# Tuning a nanobody against a phosphopantetheine-binding protein

Target, a phosphopantetheine-binding protein: MTADRVRAIWCREFQRDDISVDDDFFALGGQSLVMVRIQGAYIEELGVEVPMDQMFLNPTVASISAYIESQAATTAP

Starting nanobody (VHH): EVQLVESGGGLVQPGGSLRLSCAASGRGFSLYLVGWFRQAPGKGRELVASIFPGDDDTYYPDSVEGRFTISRDNAKRMVYLQMNSLRAEDTAVYYCAARLIIPGSGTPPYWGQGTQVTVSS

Structure prediction before any mutation:
């Protein structure tokens, strides 16, 4: 599932193993540097360029995963 | 629970400057992630600056980096956007948006009504 992949990316970049799908990126201590790293991971690992406005507006693992799925429908590897 | 009112928009010539203000009401303003978005006619809404809760880290996309500066005064519950070296492509309605950042749940953003910025030669 996309959410499992997103959660794995967040766990890696936040150096934690206790992130749930409803956790808010910014409440976990997300900052501009981590946000940029995660955006890069979405491109390299999921093949989706996620704009920063979408990361601001879709702050949970669940919500950003839904956005990513909507963008990857025709090009998912 | 938070209400946002933007001000400071107007007509300005290319190369000019404007300072937008976002006045917030409500408690816990220092816990808010605040962003400035813009939307030109027929275009999607674009984030042009954000200021993070806590240490006031900031983010800008490349299109405005070096020209726009976001700042926050938590005591006055104000967020500002200083816009320098304005260009015609900066013409848009500018909105401030704020999200209360709390553990364990995403929160919806609160939006202001917007303020028009027009850059015209």
């Amino acid at each position: 599932m996309t959410a499992d992949r997103v959660r794995a990316i967040w766990c890696r970049e936040f150096q934690r193993d206790d992130i749930s799908v409803d956790d808010d990126f910014f409440a976990l201590g997300g900052q501009s540097l981590v946000m940029v790293r995660i955006q890069g991971a979405y491109i390299e690992e999921l093949g989706v360029e996620v704009p920063m406005d979408q990361m601001f507006l879709n702050p949970t693992v669940a919500s950003i995963s839904a956005y990513i799925e909507s963008q990857a429908a025709t090009t998912a590897p | 629970e938070v209400q946002l009112v933007e001000s400071g928009g107007g007509l300005v010539q290319p190369g000019g400057s404007l300072r937008l203000s976002c006045a917030a009401s409500g408690r816990g303003f220092s816990l808010y992630l605040v962003g400035w978005f813009r939307q030109a006619p027929g275009k999607g809404r674009e984030l042009v600056a954000s200021i993070f809760p806590g240490d006031d880290d900031t983010y800008y996309p490349d299109s405005v980096e070096g020209r726009f500066t976001i700042s926050r005064d938590n005591a006055k519950r104000m967020v500002y956007l200083q816009m320098n070296s304005l260009r015609a492509e900066d013409t848009a309605v500018y909105y401030c948006a704020a999200r209360l950042i709390i553990p364990g749940s995403g929160t919806p953003p609160y939006w202001g009504q917007g303020t028009q910025v027009t850059v015209s030669s």

The site is largely helical. The target offers a hydrophobic patch of Phe26, Met52, Phe56 and Leu57, along with an acidic loop carrying Asp22, Asp23 and Asp24. The binder covers the patch with Leu33 from CDR1, Ser50, Phe52 and Tyr59 from CDR2, Ile101 from CDR3, and the framework residues Phe37, Leu47 and Trp111. Binder Asp57 hydrogen-bonds to target Ser32, and binder Arg99 forms a salt bridge with target Asp24.

All structures and outcomes here come from computation, not measurement. Numbering is sequential along each chain rather than by an antibody scheme, and every substitution is in the binder.

## Leu33Tyr + Asp57Lys + Tyr59Arg + Ser105Glu

This variant ranks far worse than the starting design, which remains the running best. Originally, binder Leu33 rests on target Phe26 and Phe56, Asp57 bonds to target Ser32, Tyr59 lies against target Met35 and Met52, and Ser105 grazes target Asp24. The variant cannot be placed reliably, so its contacts are unknown. Lysine cannot accept hydrogen bonds as aspartate does, and arginine brings charge to a nonpolar surface, but no single cause is isolated.

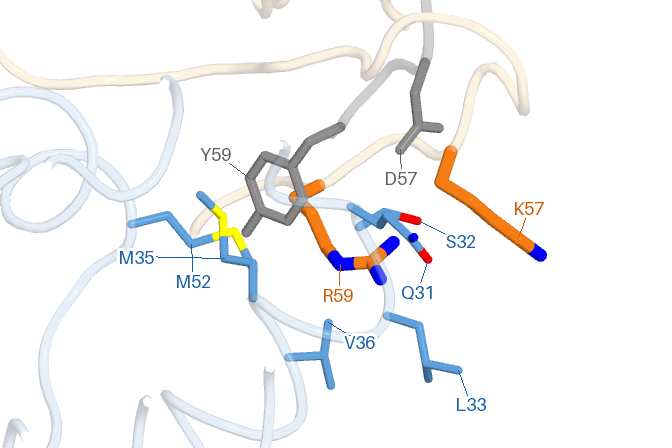
Tyr59Arg and Asp57Lys near target Ser32, Met35 and Met52, with old side chains gray, new ones orange and target residues blue. Each close-up shows one of several predicted models, with close polar atoms joined by dashes; a bond that most other predictions lack is treated as absent in the text.

## Ile101Pro + Pro103Met + Ser105Arg + Gly106Gln

These CDR3 substitutions rank better, and all four enter the running best. Pro101 keeps isoleucine's contacts with target Phe26 and Ala27. Met103 reaches target Asp23, Ala27 and Leu28, where proline only brushed Ala27. Arg105 makes a main-chain hydrogen bond with target Asp22, and Gln106 turns a marginal contact into packing against target Pro59 and a hydrogen bond to Ser63. At target Phe56, binder Ala97 gains a contact and Ser50 loses one. The loop's broader grip probably explains the gain, though the credit cannot be divided.

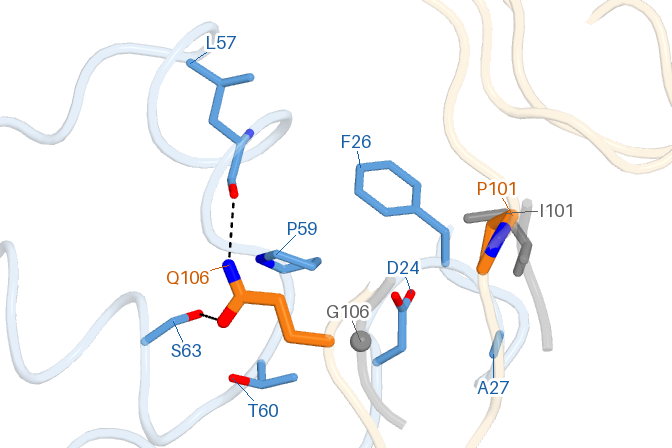
Ile101Pro and Gly106Gln with target Phe26, Ala27, Pro59 and Ser63.

## Arg99Trp

By the model, Arg99Trp is far less likely to bind than the running best, and it is dropped. Arg99 pairs with target Asp24, donates a hydrogen bond to the backbone of target Phe56 and leans on target Pro59. With tryptophan, no dependable complex emerges. As the only substitution, it accounts for the loss, probably because a rigid, neutral ring cannot replace the salt bridge.

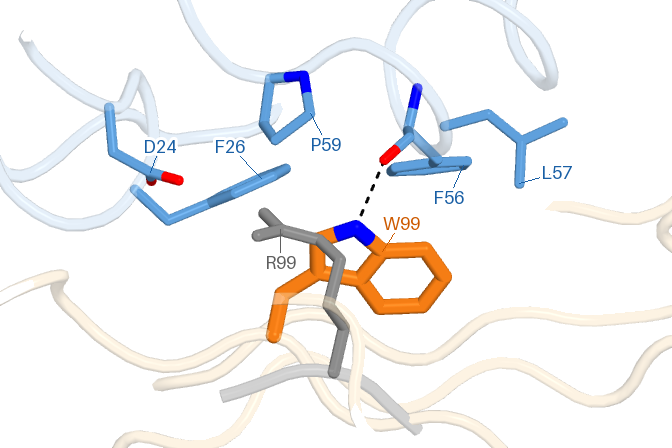
Arg99Trp among target Asp24, Phe56 and Pro59.

## Leu33Arg + Phe52Tyr

The calculation strongly disfavors this pair, so neither is kept. Binder Leu33 sits against target Phe26 and Phe56, while Phe52 fits against target Phe26, Gly30, Gln31, Ser32 and Met35. The variant's placement is uncertain. Burying a charge beside two aromatic rings may be costly, and tyrosine's added hydroxyl may lack room.

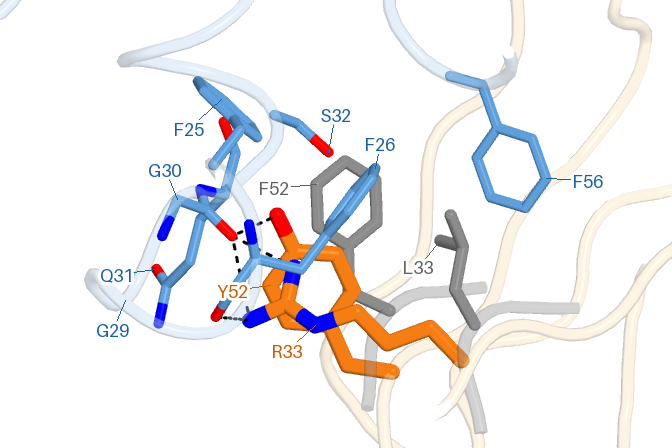
Phe52Tyr and Leu33Arg beside target Phe26, Gly30, Gln31 and Phe56.

## Asp57Glu + Arg99Ile

Asp57Glu + Arg99Ile ranks far lower, leaving the running best unchanged. No trustworthy structure results, but the old contacts suggest reasons. Isoleucine cannot pair with target Asp24 as arginine does. Glutamate keeps aspartate's charge, yet its extra carbon could misalign the hydrogen bonds to the backbone and side chain of target Ser32.

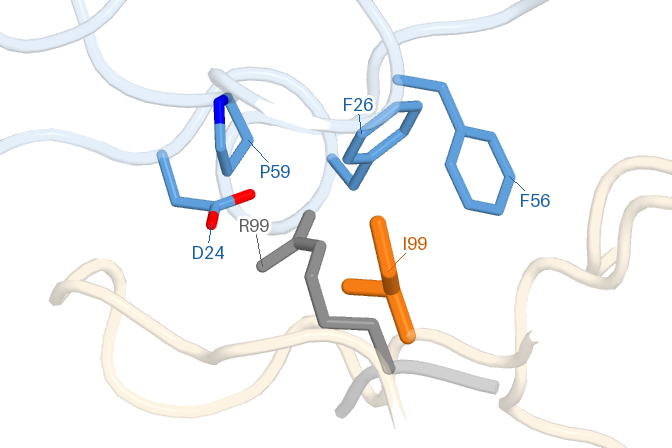
Arg99Ile with target Asp24, Phe26, Phe56 and Pro59.

## Arg105Ser

Returning position 105 to serine ranks about the same, and the running best keeps arginine. Both residues bond to target Asp22 through backbone atoms, and in the variant binder Gly104 does so too. The arginine side chain therefore seems to have contributed little to the earlier CDR3 gain.

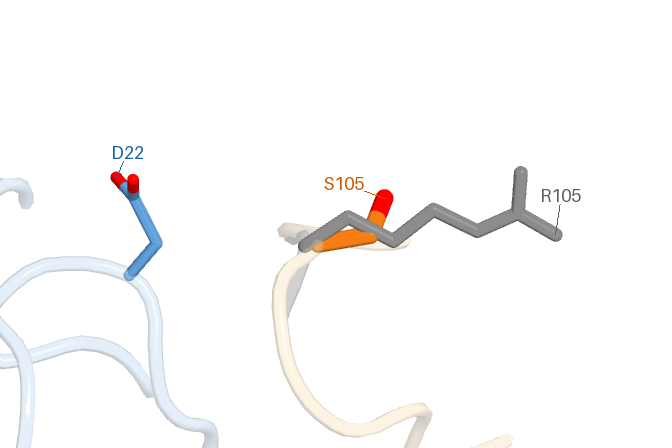
Arg105Ser next to target Asp22.

## Phe52Trp + Arg99Ala

This combination ranks far worse and is set aside. The model finds no convincing arrangement for it. Alanine removes the salt bridge to target Asp24, and tryptophan may be too large for phenylalanine's place between target Phe26 and the Gly30 to Ser32 stretch. Losing binder Arg99 could be enough by itself, so the effect of Trp52 remains open.

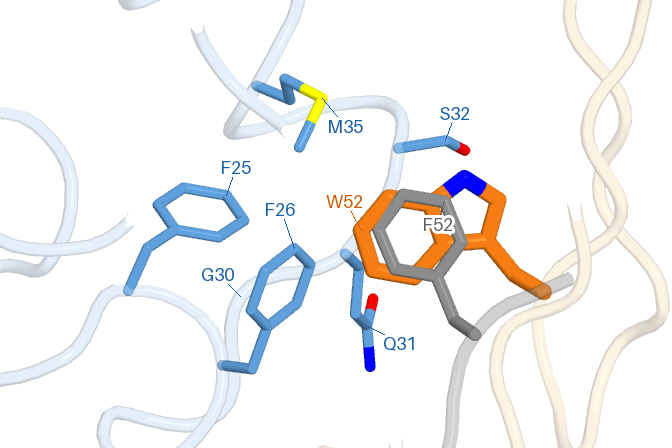
Phe52Trp near target Phe26, Gly30, Gln31 and Ser32.

## Val34Pro + Asp56Gly

With these substitutions the design is much less likely to bind, by the model, and both are discarded. Val34 only skims target Phe56, and Pro34, Asp56 and Gly56 make no lasting target contact. Nevertheless, the binder shifts. Its Tyr32 gains hydrogen bonds to the backbone of target Phe26 and Ala27, while its Phe37 leaves target Asp53 and Phe56 and its Leu47 leaves target Met52. Proline restricts a backbone and glycine loosens it, so the pair may disturb the scaffold that positions the contacting residues.

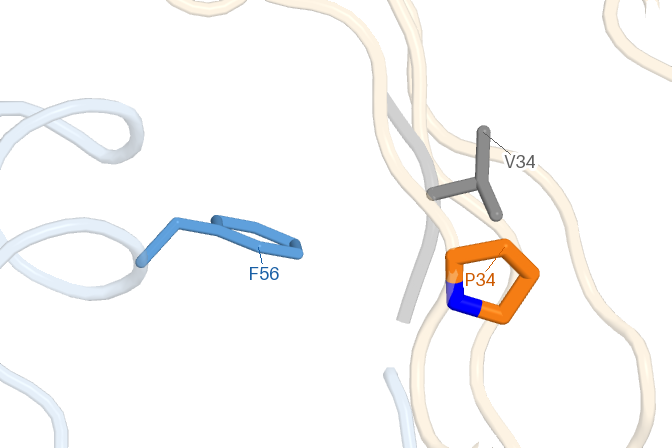
Val34Pro and target Phe56.

## Ser50Glu + Arg105Asn

Ser50Glu + Arg105Asn is heavily disfavored by the calculation and is not carried forward. Its binding geometry is unresolved. Asparagine should still allow the main-chain bond to target Asp22, as serine does. Suspicion therefore falls on position 50, where a small serine at the edge of target Phe56 becomes a longer, charged residue, although that substitution is not tested alone.

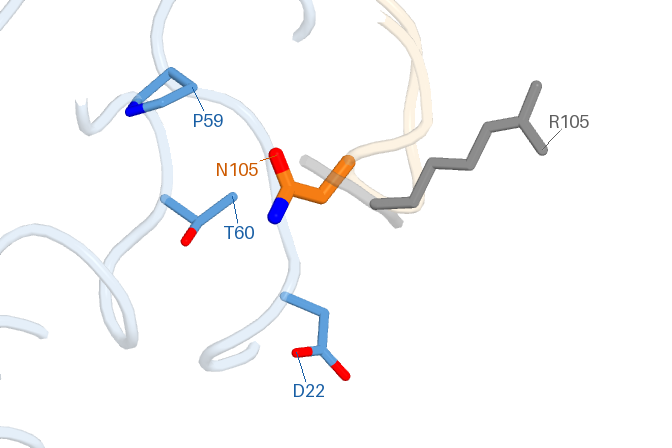
Arg105Asn with target Asp22, Pro59 and Thr60.

## Phe52Tyr + Arg99Trp

The pair ranks far lower than the running best, which stands. Its contacts cannot be predicted reliably. Arg99Trp alone already causes a large drop, plausibly by breaking the salt bridge to target Asp24, so this variant says little about whether tyrosine fits beside target Phe26 and Gly30.

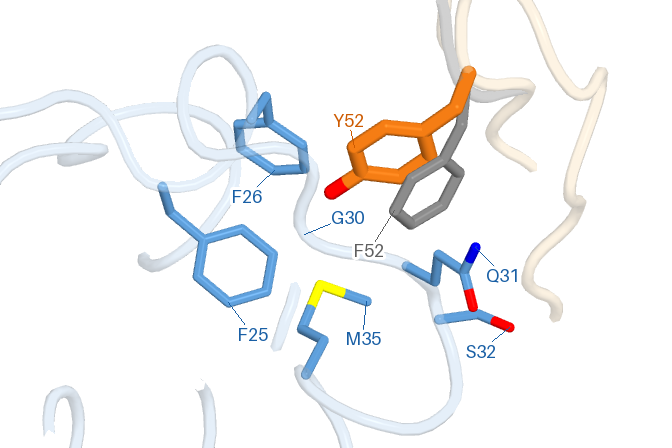
Phe52Tyr, laid onto the earlier design's pose, near target Phe26, Gly30 and Ser32.

## Ile102Tyr + Gln106Asn

This variant ranks worse and is not adopted. Tyr102, like the isoleucine before it, has only glancing contact with target Asp24 and Ala27. Asn106 stays against target Pro59 but loses glutamine's hydrogen bond to target Ser63. The shorter amide's limited reach is a reasonable explanation, though the tyrosine may also matter.

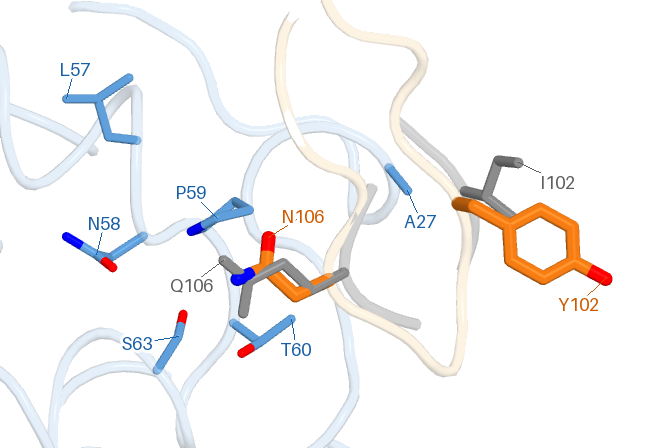
Gln106Asn and Ile102Tyr with target Ala27, Pro59 and Ser63.

## Tyr59Phe + Arg105Lys

The calculation rates this pair about level with the running best, which retains Tyr59 and Arg105. Phe59 preserves the contacts with target Met35 and Met52 and adds target Val36, while Lys105 preserves the backbone bond to target Asp22. Binder Ser50 also meets target Phe56, and binder Gln106 bonds to target Thr60, without a net benefit. The ring at position 59 appears to matter more than its hydroxyl.

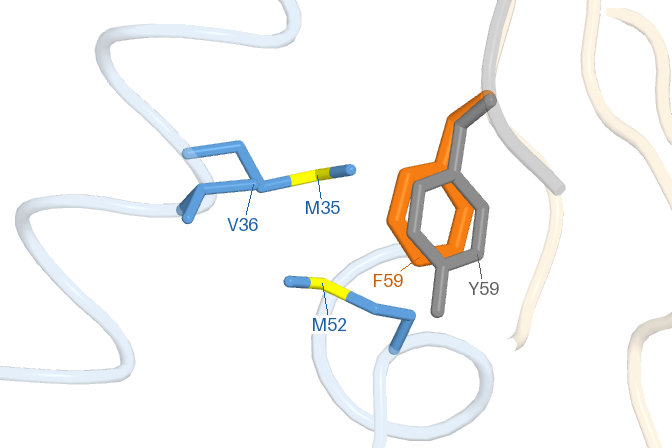
Tyr59Phe beside target Met35, Val36 and Met52.

## Gly35Leu

Gly35Leu ranks higher and joins the running best. Glycine hardly reaches target Phe56, whereas leucine presses against its ring. Binder Leu47, Ser50 and Phe52 also close in on that ring as Phe37 gives it up, while Leu47 loses target Met52 and Phe52 loses target Met35. The gain belongs to this one substitution, which probably fills a nonpolar gap beside target Phe56.

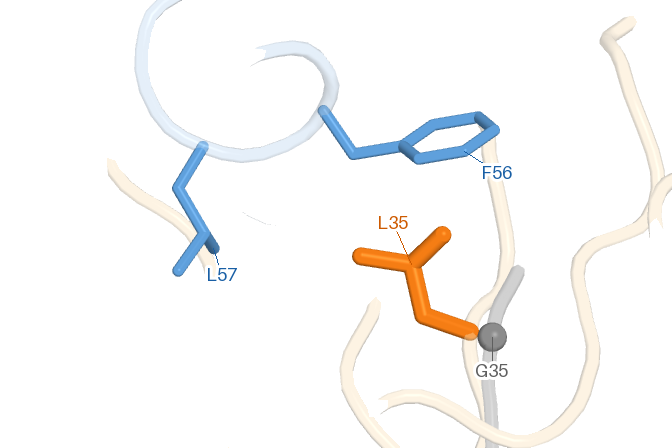
Gly35Leu with target Phe56 and Leu57.

## Leu33Ile + Thr58Ala + Tyr59Ile + Gly104Ser

Together these make binding far less likely, by the model, and none is retained. Binder Leu33 contacts target Phe26 and Phe56, and Tyr59 now covers target Met52 and Phe56. Thr58 and Gly104 lie at the fringes of target Ser32 and the acidic loop, respectively. The variant has no well-defined placement. Isoleucine branches close to the backbone and may fit poorly in place of leucine or a flat ring, while losing glycine could strain CDR3.

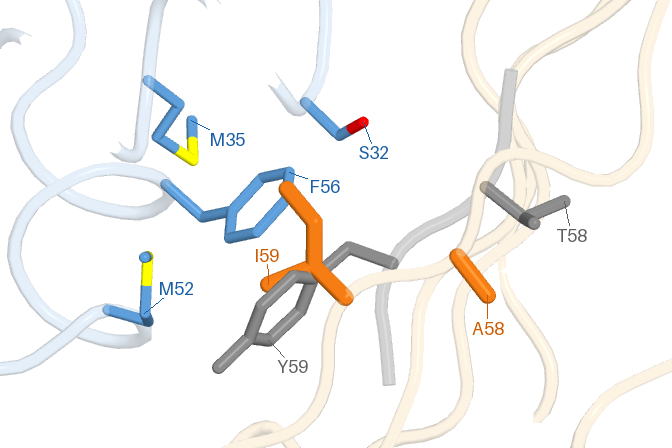
Tyr59Ile and Thr58Ala near target Ser32, Met35, Met52 and Phe56.

## Met103Arg + Pro109Ile

This variant is favored by the calculation and becomes the running best. Like methionine, Arg103 lies along target Asp23 and Leu28. It gives up target Ala27 but adds salt bridges to target Asp18 and Asp23 and a hydrogen bond to the Asp18 backbone. These apparently outweigh the nearby positive charge of target Arg16. Ile109 just brushes target Leu57, where proline had no stable contact, so arginine is the likelier contributor, though neither is tested alone.

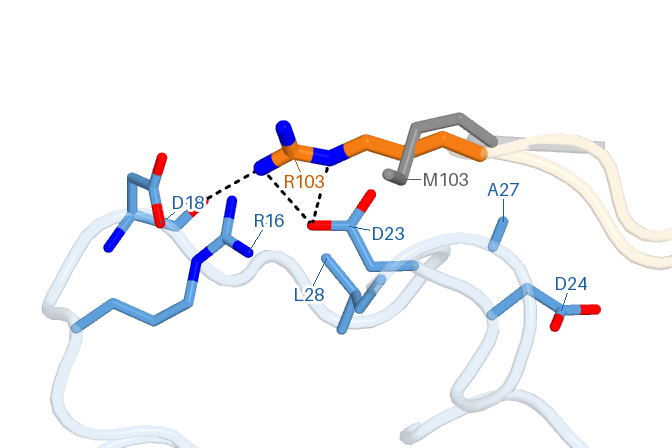
Met103Arg among target Arg16, Asp18, Asp23 and Leu28.

## Gln106Trp

Gln106Trp ranks far worse, so glutamine stays. In the running best, Gln106 now makes only light contact with target Leu57, Pro59, Thr60 and Ser63, yet tryptophan leaves the model unable to settle on a complex. Those light contacts do not explain so large a loss. The bulky ring may crowd the target or reshape CDR3.

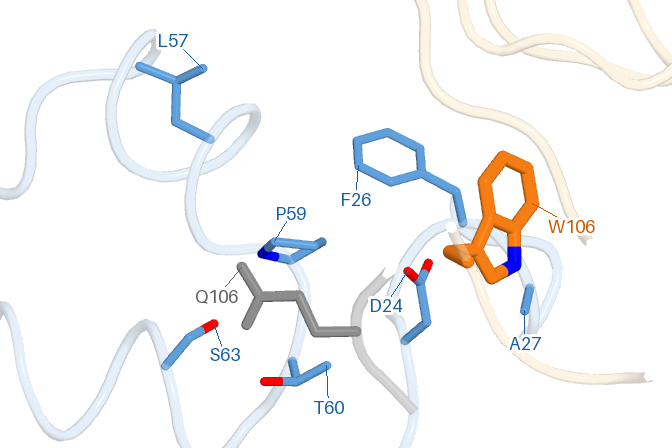
Gln106Trp, laid onto the earlier design's pose, with target Leu57, Pro59, Thr60 and Ser63.

## Gly35Leu + Ile101Pro + Pro103Arg + Ser105Arg + Gly106Gln + Pro109Ile

The best design overall carries these substitutions relative to the start. It ranks far better than the starting nanobody, and its interface is predicted with confidence.

Final sequence: EVQLVESGGGLVQPGGSLRLSCAASGRGFSLYLVLWFRQAPGKGRELVASIFPGDDDTYYPDSVEGRFTISRDNAKRMVYLQMNSLRAEDTAVYYCAARLPIRGRQTPIYWGQGTQVTVSS

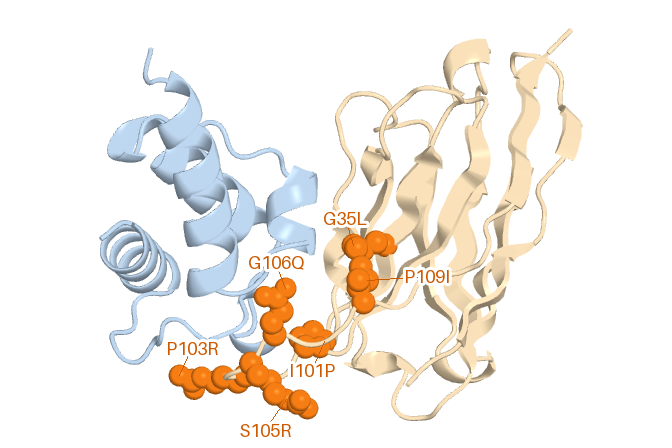
The whole final complex, with the target pale blue, the binder pale orange and side chains that differ from the start as orange spheres.

## What this target wants from a binder

The predictions favor a closely fitted, nonpolar cover over target Phe26 and Phe56. On the binder, that means leucines at 33 and 35, phenylalanine at 52, a small residue at 50 and an aromatic ring at 59, supported by framework Phe37 and Leu47.

Around that core, they favor positive charge facing the target's aspartates: binder Arg99 for target Asp24, and Arg103 for target Asp18 and Asp23. Binder Asp57 holds target Ser32, and Pro101 covers target Phe26 and Ala27. Binder positions 104 and 105 bond through their backbones, with serine, lysine or arginine all tolerated at 105. Glutamine is the preferred residue among those tried at 106.

The predictions argue most directly against tryptophan at binder positions 99 and 106, and every variant lacking Arg99 ranks far lower. Less certainly, because the substitutions came in groups, they disfavor charge at 33, 50 or 59, altered shapes at 33, 52 or 57, and proline or glycine substitutions that could unsettle the scaffold.